Designing a minibinder against a Eurotiales phosphoglycerate mutase family protein

The starting design is a 79-residue minibinder that meets its target, a phosphoglycerate mutase family protein from Eurotiales, with two helices, a strand and an acidic tail. All structures and binding effects here come from computation, and none was measured in a laboratory.

Target sequence: MASRVFLIRHGETEWSRDQRHTGATDVPLIESGKEEVKATANTLVGQDKLIQPKHISRVYCSPRVRARQTLDLLGLGIDSENISSITPHPSLCITEKLREWDYGDYEGLDIAEVRKLRSLRGLDKYRPWNIWRDGCEGGESPSDVSSRLDELIEEIKRYTSGPGQTGGKERAPDIVCIAHGHILSALALRWAEQPLSHGMRLLVQTAGVGILCFEHDELNEPAVMLGASSRH

Starting design: GIVMSSISFKEFLKMLFEALKEYIKEKKVKKIVIDLEDLYEIYLEAKKKGLTFEEFLEKLLSSPSVSPSDSDDDDDFFD

Predicted starting complex, target first:
């Protein structure tokens, strides 16, 4: 059986409501964001639901507090004592590879402020700023983001080994990735082997869930299984 | 046209990415945002109804879940 990779975006924060670029700044969930995540958990996580904790072999989580709060509210049954062990139980990997796009000089700014700053620096004379093409001054380029996500994808592929993994002989092991808006969209594009700058944007809503999967005998040609039944 | 139920998911994804890339160029929009939750429902419905890929694409692009835009803004993606 092919493995599934669940992409889960953290709930709403004060800065996401204000449309401010939130990368390294450790802004926590607001109350409505916590309520969003609890609703996702109640709908999608459980013994006979889309995400079954006993089928999860590994959780990758961004180090940001908003991602960790989201993890804690999802009710996945992750025991921190299993982090360093090679066991059939799910393990938790807090990884910088899932941190939000490093916005560099644009941290905390909205789009208008970024464009004004870039204009003062003599940029964007012929076309407006586009993070997927241009990246962020003092932060990450699209190639930087693609590189670290490609490393994570290869790690996931090696971890799953495809159908018939020892602990999942009767079913494929599930993987969970908990992260952020830009980085999850980029991860989905890279999983589908698409460049970041082609104009198609795959949205996972706050507290939303996306699914990546492998087709049957084509483990080296991953497919994006888009969407899941969810709540607004 | 090719019937949605007769193609593999891998073939579907390739066809979709190429069609949307051409749509972006042809309509001179800056981006297309697709809500992943809604795309899956539309895809499954199209397969059940035996739509061709062209009929699926037309339905997808007319859906409120798909937002073509002449703006490079990423309002929905902010953390």
């Amino acid at each position: 059986m092919a493995s599934r990779v669940f992409l889960i975006r953290h709930g709403e924060t004060e800065w996401s409501r204000d449309q401010r670029h939130t990368g390294a700044t450790d802004v926590p969930l607001i109350e409505s964001g916590k309520e969003e995540v609890k609703a996702t958990a109640n709908t999608l996580v459980g013994q006979d639901k889309l995400i079954q904790p006993k089928h999860i072999s590994r959780v990758y989580c961004s180090p940001r507090v908003r991602a960790r709060q989201t993890l804690d509210l999802l009710g996945l049954g992750i025991d921190s004592e299993n982090i360093s062990s090679i066991t059939p139980h799910p393990s938790l990997c807090i990884t910088e590879k899932l941190r939000e796009w490093d916005y560099g000089d644009y941290e905390g700014l909205d789009i208008a402020e970024v464009r004004k700053l870039r204009s003062l620096r003599g940029l964007d004379k012929y076309r407006p700023w586009n993070i997927w093409r241009d990246g962020c001054e003092g932060g990450e380029s699209p190639s930087d983001v693609s590189s670290r996500l490609d490393e994570l994808i290869e790690e996931i592929k090696r971890y799953t080994s495809g159908p018939g993994q020892t602990g999942g002989k009767e079913r494929a092991p599930d993987i969970v990735c908990i992260a952020h808006g830009h980085i999850l969209s980029a991860l989905a594009l890279r999983w589908a082997e698409q460049p970041l700058s082609h104009g198609m944007r795959l949205l996972v809503q706050t507290a939303g869930v996306g699914i990546l999967c492998f087709e049957h005998d084509e483990l080296n040609e991953p497919a994006v299984m888009l969407g899941a039944s969810s709540r607004h | 046209g090719i019937v949605m139920s007769s193609i593999s998911f891998k073939e579907f994804l390739k066809m979709l990415f190429e069609a949307l890339k051409e749509y972006i160029k042809e309509k001179k929009v800056k981006k297309i945002v697709i809500d992943l939750e809604d795309l899956y429902e539309i895809y499954l419905e199209a397969k059940k109804k035996g739509l061709t890929f062209e009929e699926f694409l037309e339905k997808l692009l007319s859906s409120p879940s798909v937002s073509p835009s002449d703006s490079d803004d990423d309002d929905d993606f902010f953390d």

The binder's backbone from Ile32 to Leu36 hydrogen-bonds to target Gly199, Arg201 and Leu203. Its first helix covers target Met200, while its tail reaches target Arg9, His10 and His182. Each design makes substitutions in the baseline, the best binder so far.

What does Leu36→Val/Leu39→Ile do, where Leu36 rests on target Leu202 and Leu39 grazes target Leu226?

Prediction: Binding is essentially unchanged, and the baseline stays. Val36 touches target Leu202, Val204 and Leu226, while Ile39 makes no lasting contact. These similar nonpolar side chains seem to offer no net advantage.

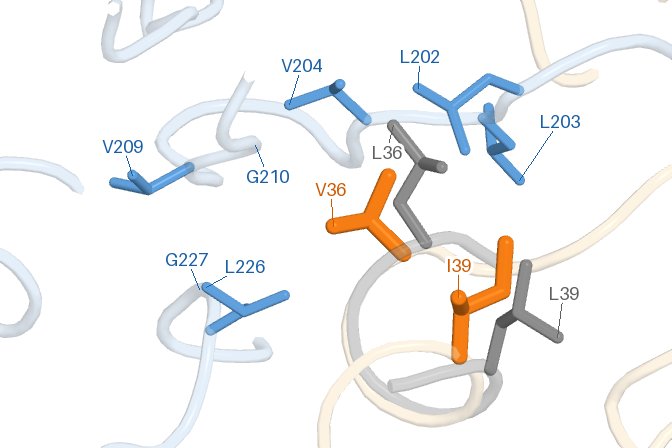
Leu36→Val/Leu39→Ile near target Leu202, Val204 and Leu226, with old side chains gray, new ones orange and target residues blue. Each close-up shows one of several predicted models, with close polar atoms joined by dashes; the description keeps to bonds found in a majority of the models.

Binder Phe17 touches target Gln194 and Met200, and binder Asp79 bonds to target His10, His180 and Arg66. How does Phe17→Thr/Asp79→Trp fare?

Prediction: It comes out far behind, with no reliable binding pose. Lost helix packing or added bulk in a polar pocket could be responsible.

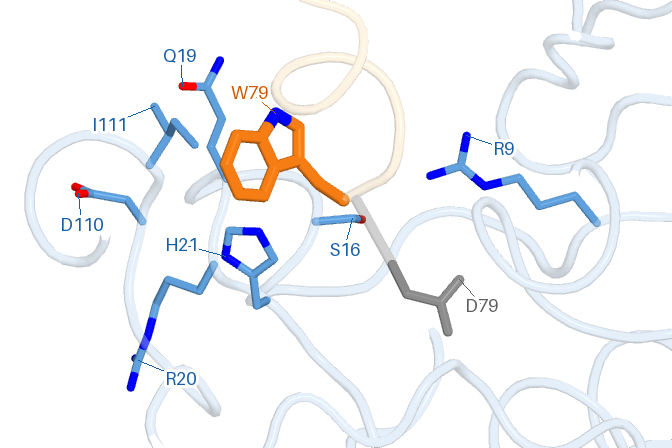
Asp79→Trp near target Arg9, Gln19 and His21.

What about Phe77→His, in a tail position lying against target His182, Ser185, Leu202 and Leu203?

Prediction: Binding is reduced, and the binder's placement becomes uncertain. A smaller, polar ring probably suits this partly hydrophobic pocket less well.

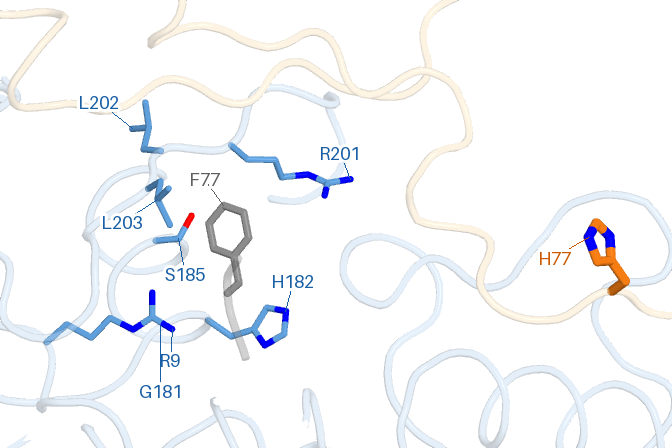
Phe77→His, overlaid on the baseline pose near target His182, Ser185 and Leu203.

What follows from Phe17→Leu/Asp76→Ser, replacing the ring on target Met200 and an aspartate touching target Arg9 and Leu203?

Prediction: The design falls behind and has no dependable pose. Both side chains shrink, which may cost packing, but their effects cannot be separated.

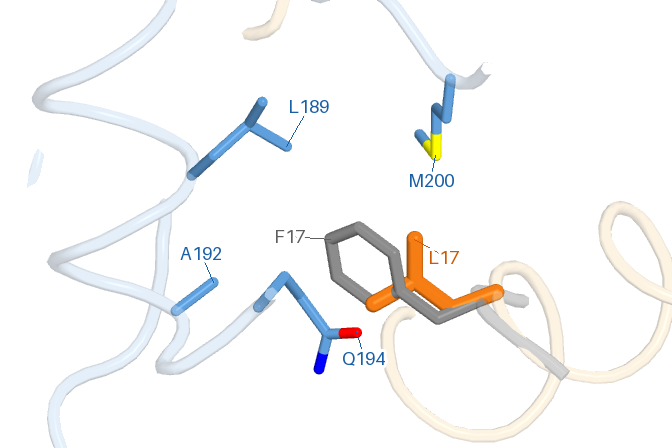
Phe17→Leu, overlaid on the baseline pose near target Gln194 and Met200.

Binder Ile32 meets target Gly199 and Arg201 through backbone hydrogen bonds. What does Ile32→Val do?

Prediction: Binding is about the same, so the substitution is not kept. The hydrogen bonds persist, and binder Ile34 now touches target Leu202. Valine, also branched and nonpolar, seems to support the strand equally well.

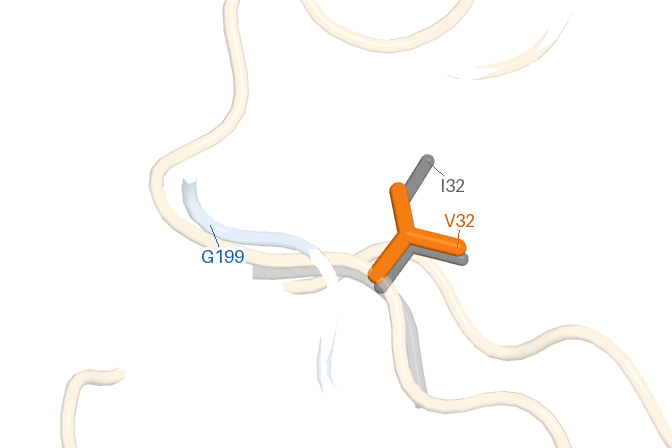
Ile32→Val beside target Gly199.

How does Asp74→Phe fare, where the aspartate hydrogen-bonds to target Trp132 and His182 and forms a salt bridge with target Arg201?

Prediction: It comes out behind, without a clear pose. Phenylalanine's side chain can make none of those polar bonds, a likely cause.

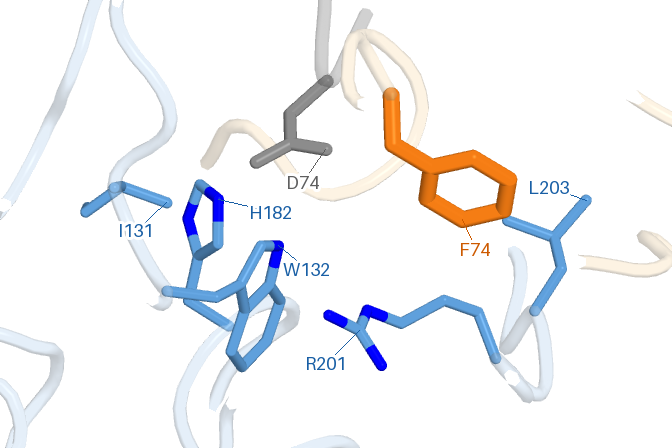
Asp74→Phe near target Trp132, His182 and Arg201.

What happens with Ile32→Arg/Asp76→Glu, at positions whose backbones bond to target Arg201 and Arg9, respectively?

Prediction: Binding is greatly reduced, and no trustworthy pose emerges. The new arginine may unsettle the strand or repel target Arg201, though the longer glutamate could also contribute.

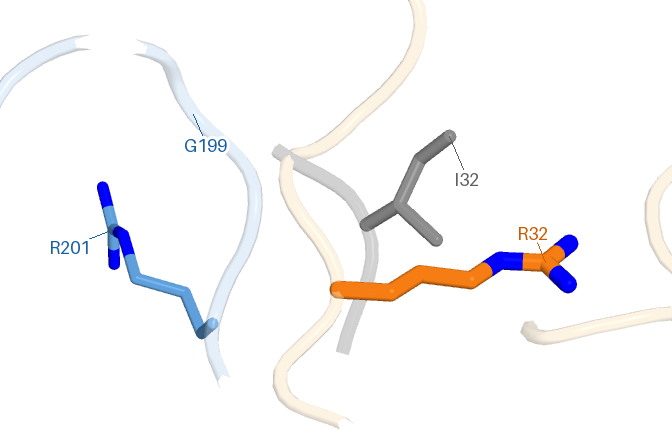
Ile32→Arg, overlaid on the baseline pose near target Gly199 and Arg201.

Binder Leu20 rests on target Met200, and binder Val33 on target Leu203. What does Leu20→Ile/Val33→Asp do?

Prediction: The design falls far behind and cannot be placed reliably. A charge against leucine is a plausible cost, as is a β-branched residue in the helix.

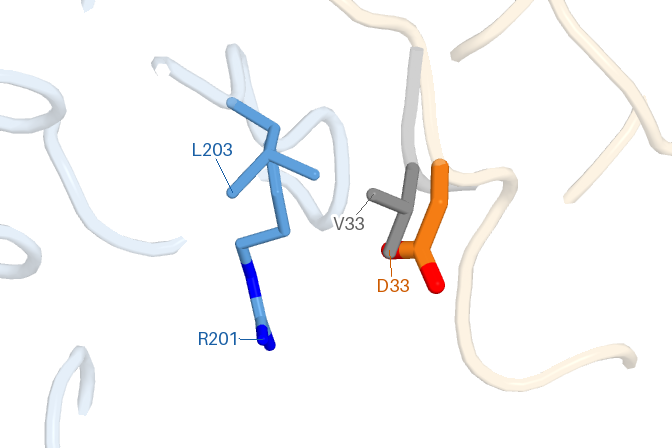
Val33→Asp, overlaid on the baseline pose near target Arg201 and Leu203.

What about Ile24→Ala, in a helix position touching target Gly199?

Prediction: Binding is sharply reduced, leaving the pose unresolved. That modest contact hardly explains the loss, so isoleucine may also brace the binder's own fold.

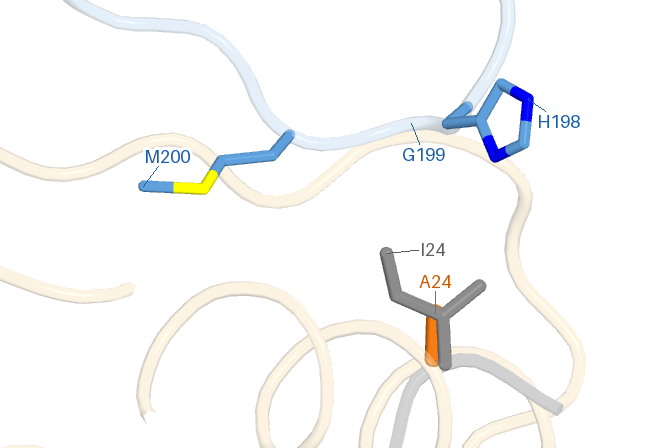
Ile24→Ala, overlaid on the baseline pose near target His198, Gly199 and Met200.

Binder Phe9 lies against target Ala223. How does Phe9→Leu compare?

Prediction: It comes out roughly level and is not carried forward. Leu9 touches target Ala223, Val224 and Met225, and the backbone there bonds to target Glu215. The added contacts bring no clear benefit.

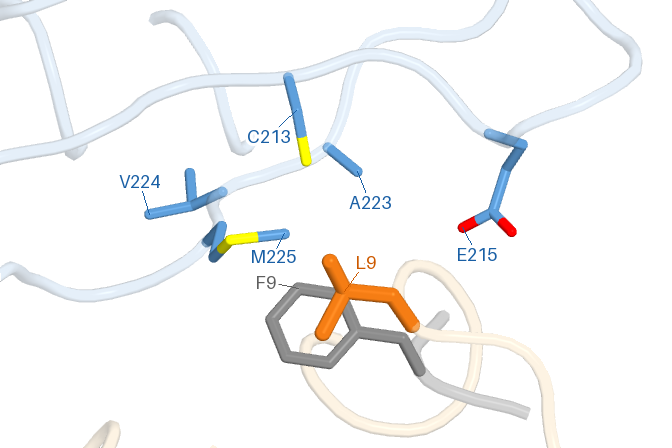
Phe9→Leu near target Glu215, Ala223 and Met225.

What does Phe17→Pro do, replacing the ring against target Gln194 and Met200?

Prediction: Binding is greatly reduced, with no convincing pose. Proline probably both sacrifices the ring's packing and distorts the helix.

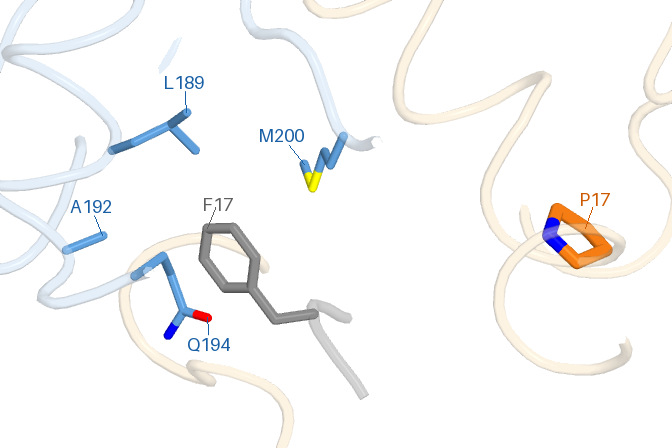
Phe17→Pro, overlaid on the baseline pose near target Leu189, Gln194 and Met200.

Binder Phe78 sits among target Gln19, His21, Ile111 and His182. What follows from Phe78→Ile?

Prediction: Binding is greatly improved, and this design becomes the baseline. Ile78 no longer touches target His182 but keeps the other contacts, including a backbone hydrogen bond to target Arg9. A smaller nonpolar side chain may seat the tail more easily, though the contacts alone do not explain the gain.

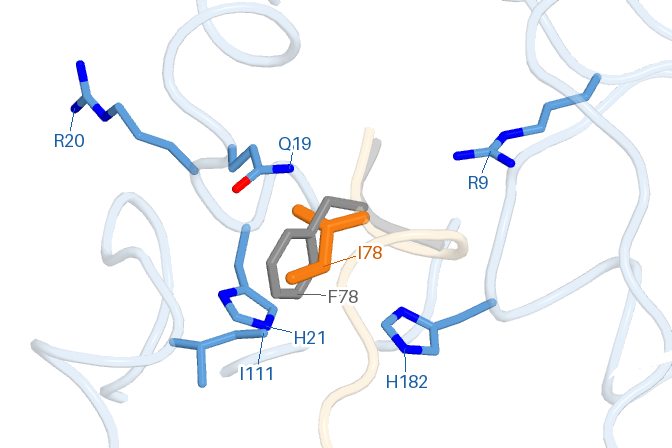
Phe78→Ile near target Gln19, His21 and Ile111.

With Ile78 in place, how does Phe77→Gln fare, replacing the ring between target His182, Ser185 and Leu203?

Prediction: It comes out far behind. Gln77 stays against target His182 and hydrogen-bonds to target Ser185, but loses the packing along target Arg201 to Leu203. The new bond apparently cannot make up for that.

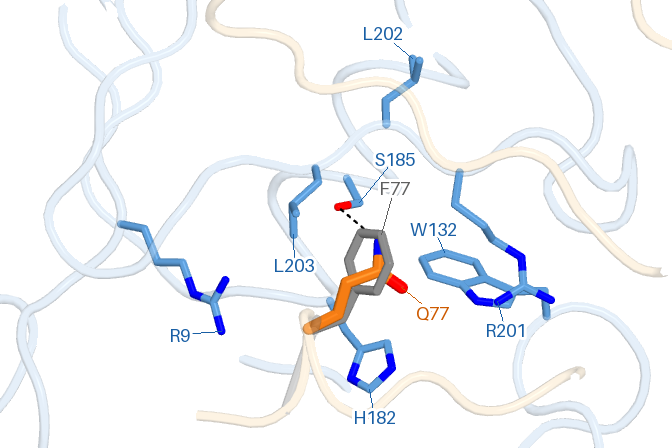
Phe77→Gln near target His182, Ser185 and Leu203.

And Phe77→Trp, replacing the same ring beside target His182 and Leu203?

Prediction: Binding is greatly reduced, although Trp77 reaches target Trp132 and hydrogen-bonds to the backbone of target Leu202. It loses contact with target Ser185. The histidine, glutamine and tryptophan results together suggest a pocket matched to phenylalanine's size and nonpolar character.

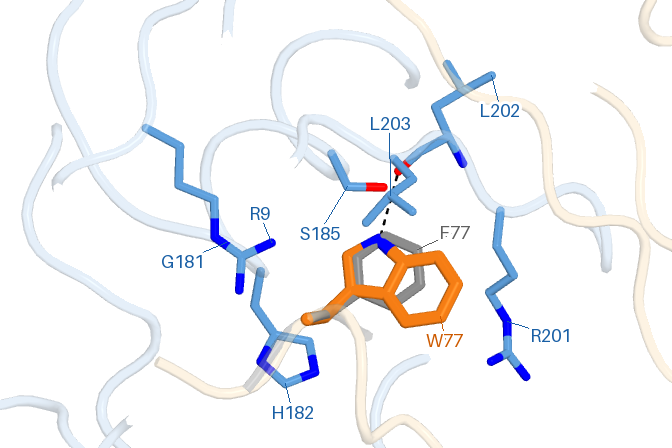
Phe77→Trp near target His182, Arg201 and Leu202.

What does Ile32→Thr do, where the binder's backbone pairs with target Gly199 and Arg201?

Prediction: The design drops far behind, its pose uncertain. Threonine is shaped much like the tolerated valine but is polar, suggesting that hydrophobicity here holds the binder's strand in place.

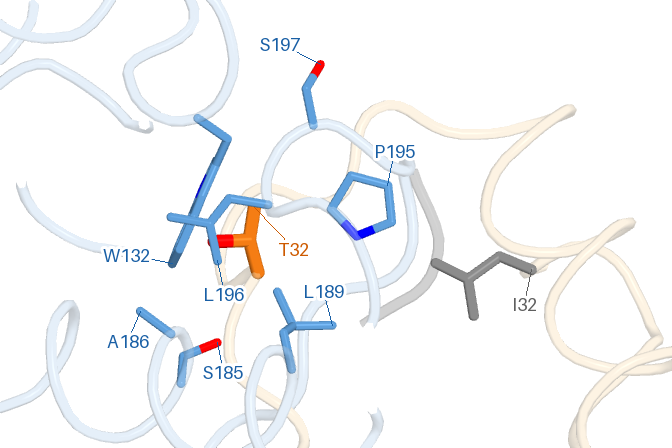
Ile32→Thr, overlaid on the baseline pose, with target Trp132, Leu189 and Leu196 drawn.

Binder Glu37 touches target Gly208 and hydrogen-bonds to the backbone of target Val209, while binder Glu41 has no stable contact. How does Glu37→Phe/Glu41→Phe fare?

Prediction: It comes out far ahead and becomes the baseline. Both rings lie against target Leu50 and Ile211, and Phe37 also meets target Leu44 and Val209. They probably bury a hydrophobic patch poorly suited to glutamate, though neither can be credited alone. The gain comes despite a lost salt bridge between binder Asp72 and target Arg201.

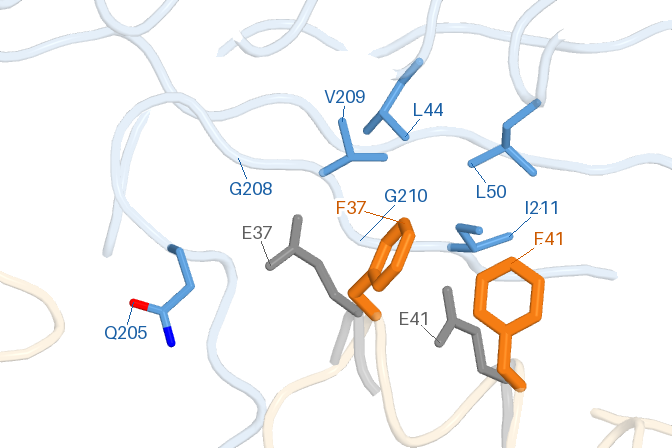
Glu37→Phe/Glu41→Phe near target Leu44, Leu50, Val209 and Ile211.

Binder Phe17 now touches target Leu189, Gln194, His198 and Met200, and binder Asp79 bonds to target Arg9 and His10. What does Phe17→Gln/Asp79→Ser do?

Prediction: Binding is greatly reduced, with no well-defined pose. Losing aromatic packing, the salt bridge to target Arg9, or both could explain it.

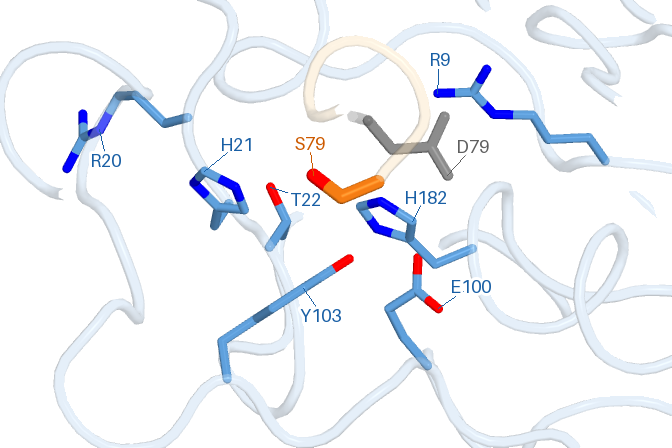
Asp79→Ser near target Arg9, Thr22 and Glu100.

The best design overall carries Glu37→Phe/Glu41→Phe/Phe78→Ile. It comes out far ahead of the starting design in the prediction, and its interface is modelled with confidence.

Final design: GIVMSSISFKEFLKMLFEALKEYIKEKKVKKIVIDLFDLYFIYLEAKKKGLTFEEFLEKLLSSPSVSPSDSDDDDDFID

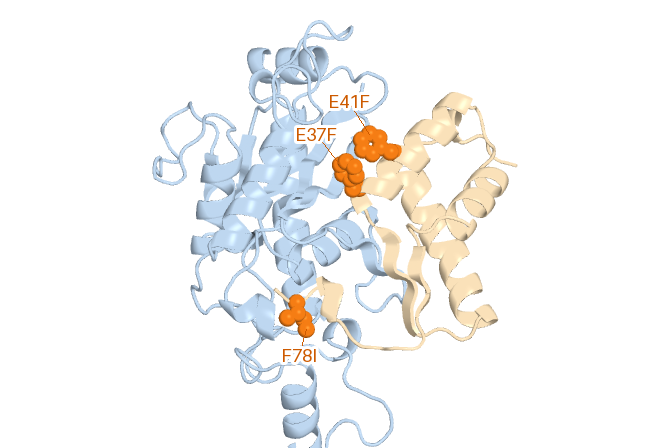
The final complex, with the target pale blue, the binder pale orange and the side chains from Glu37→Phe/Glu41→Phe/Phe78→Ile as orange spheres.

What does this target want from a binder? The predictions favor a strand paired with target Gly199 to Leu203, with isoleucine or valine at binder position 32, flanked by hydrophobic helix faces. Binder Phe17, Leu20 and Ile24 cover target Gly199 and Met200, while binder Phe37 and Phe41 together cover the patch around target Leu50 and Ile211.

In the tail, they favor aspartate at 74 for target Trp132, His182 and Arg201, phenylalanine at 77, and isoleucine over phenylalanine at 78. Binder Asp79 appears suited to target Arg9 and His10, although it is never changed alone.

The predictions argue against polar residues at binder position 32, alanine at 24, proline at 17, phenylalanine at 74, and a polar or larger side chain at 77. Every design that replaces Phe17 falls behind, though most also carry another substitution.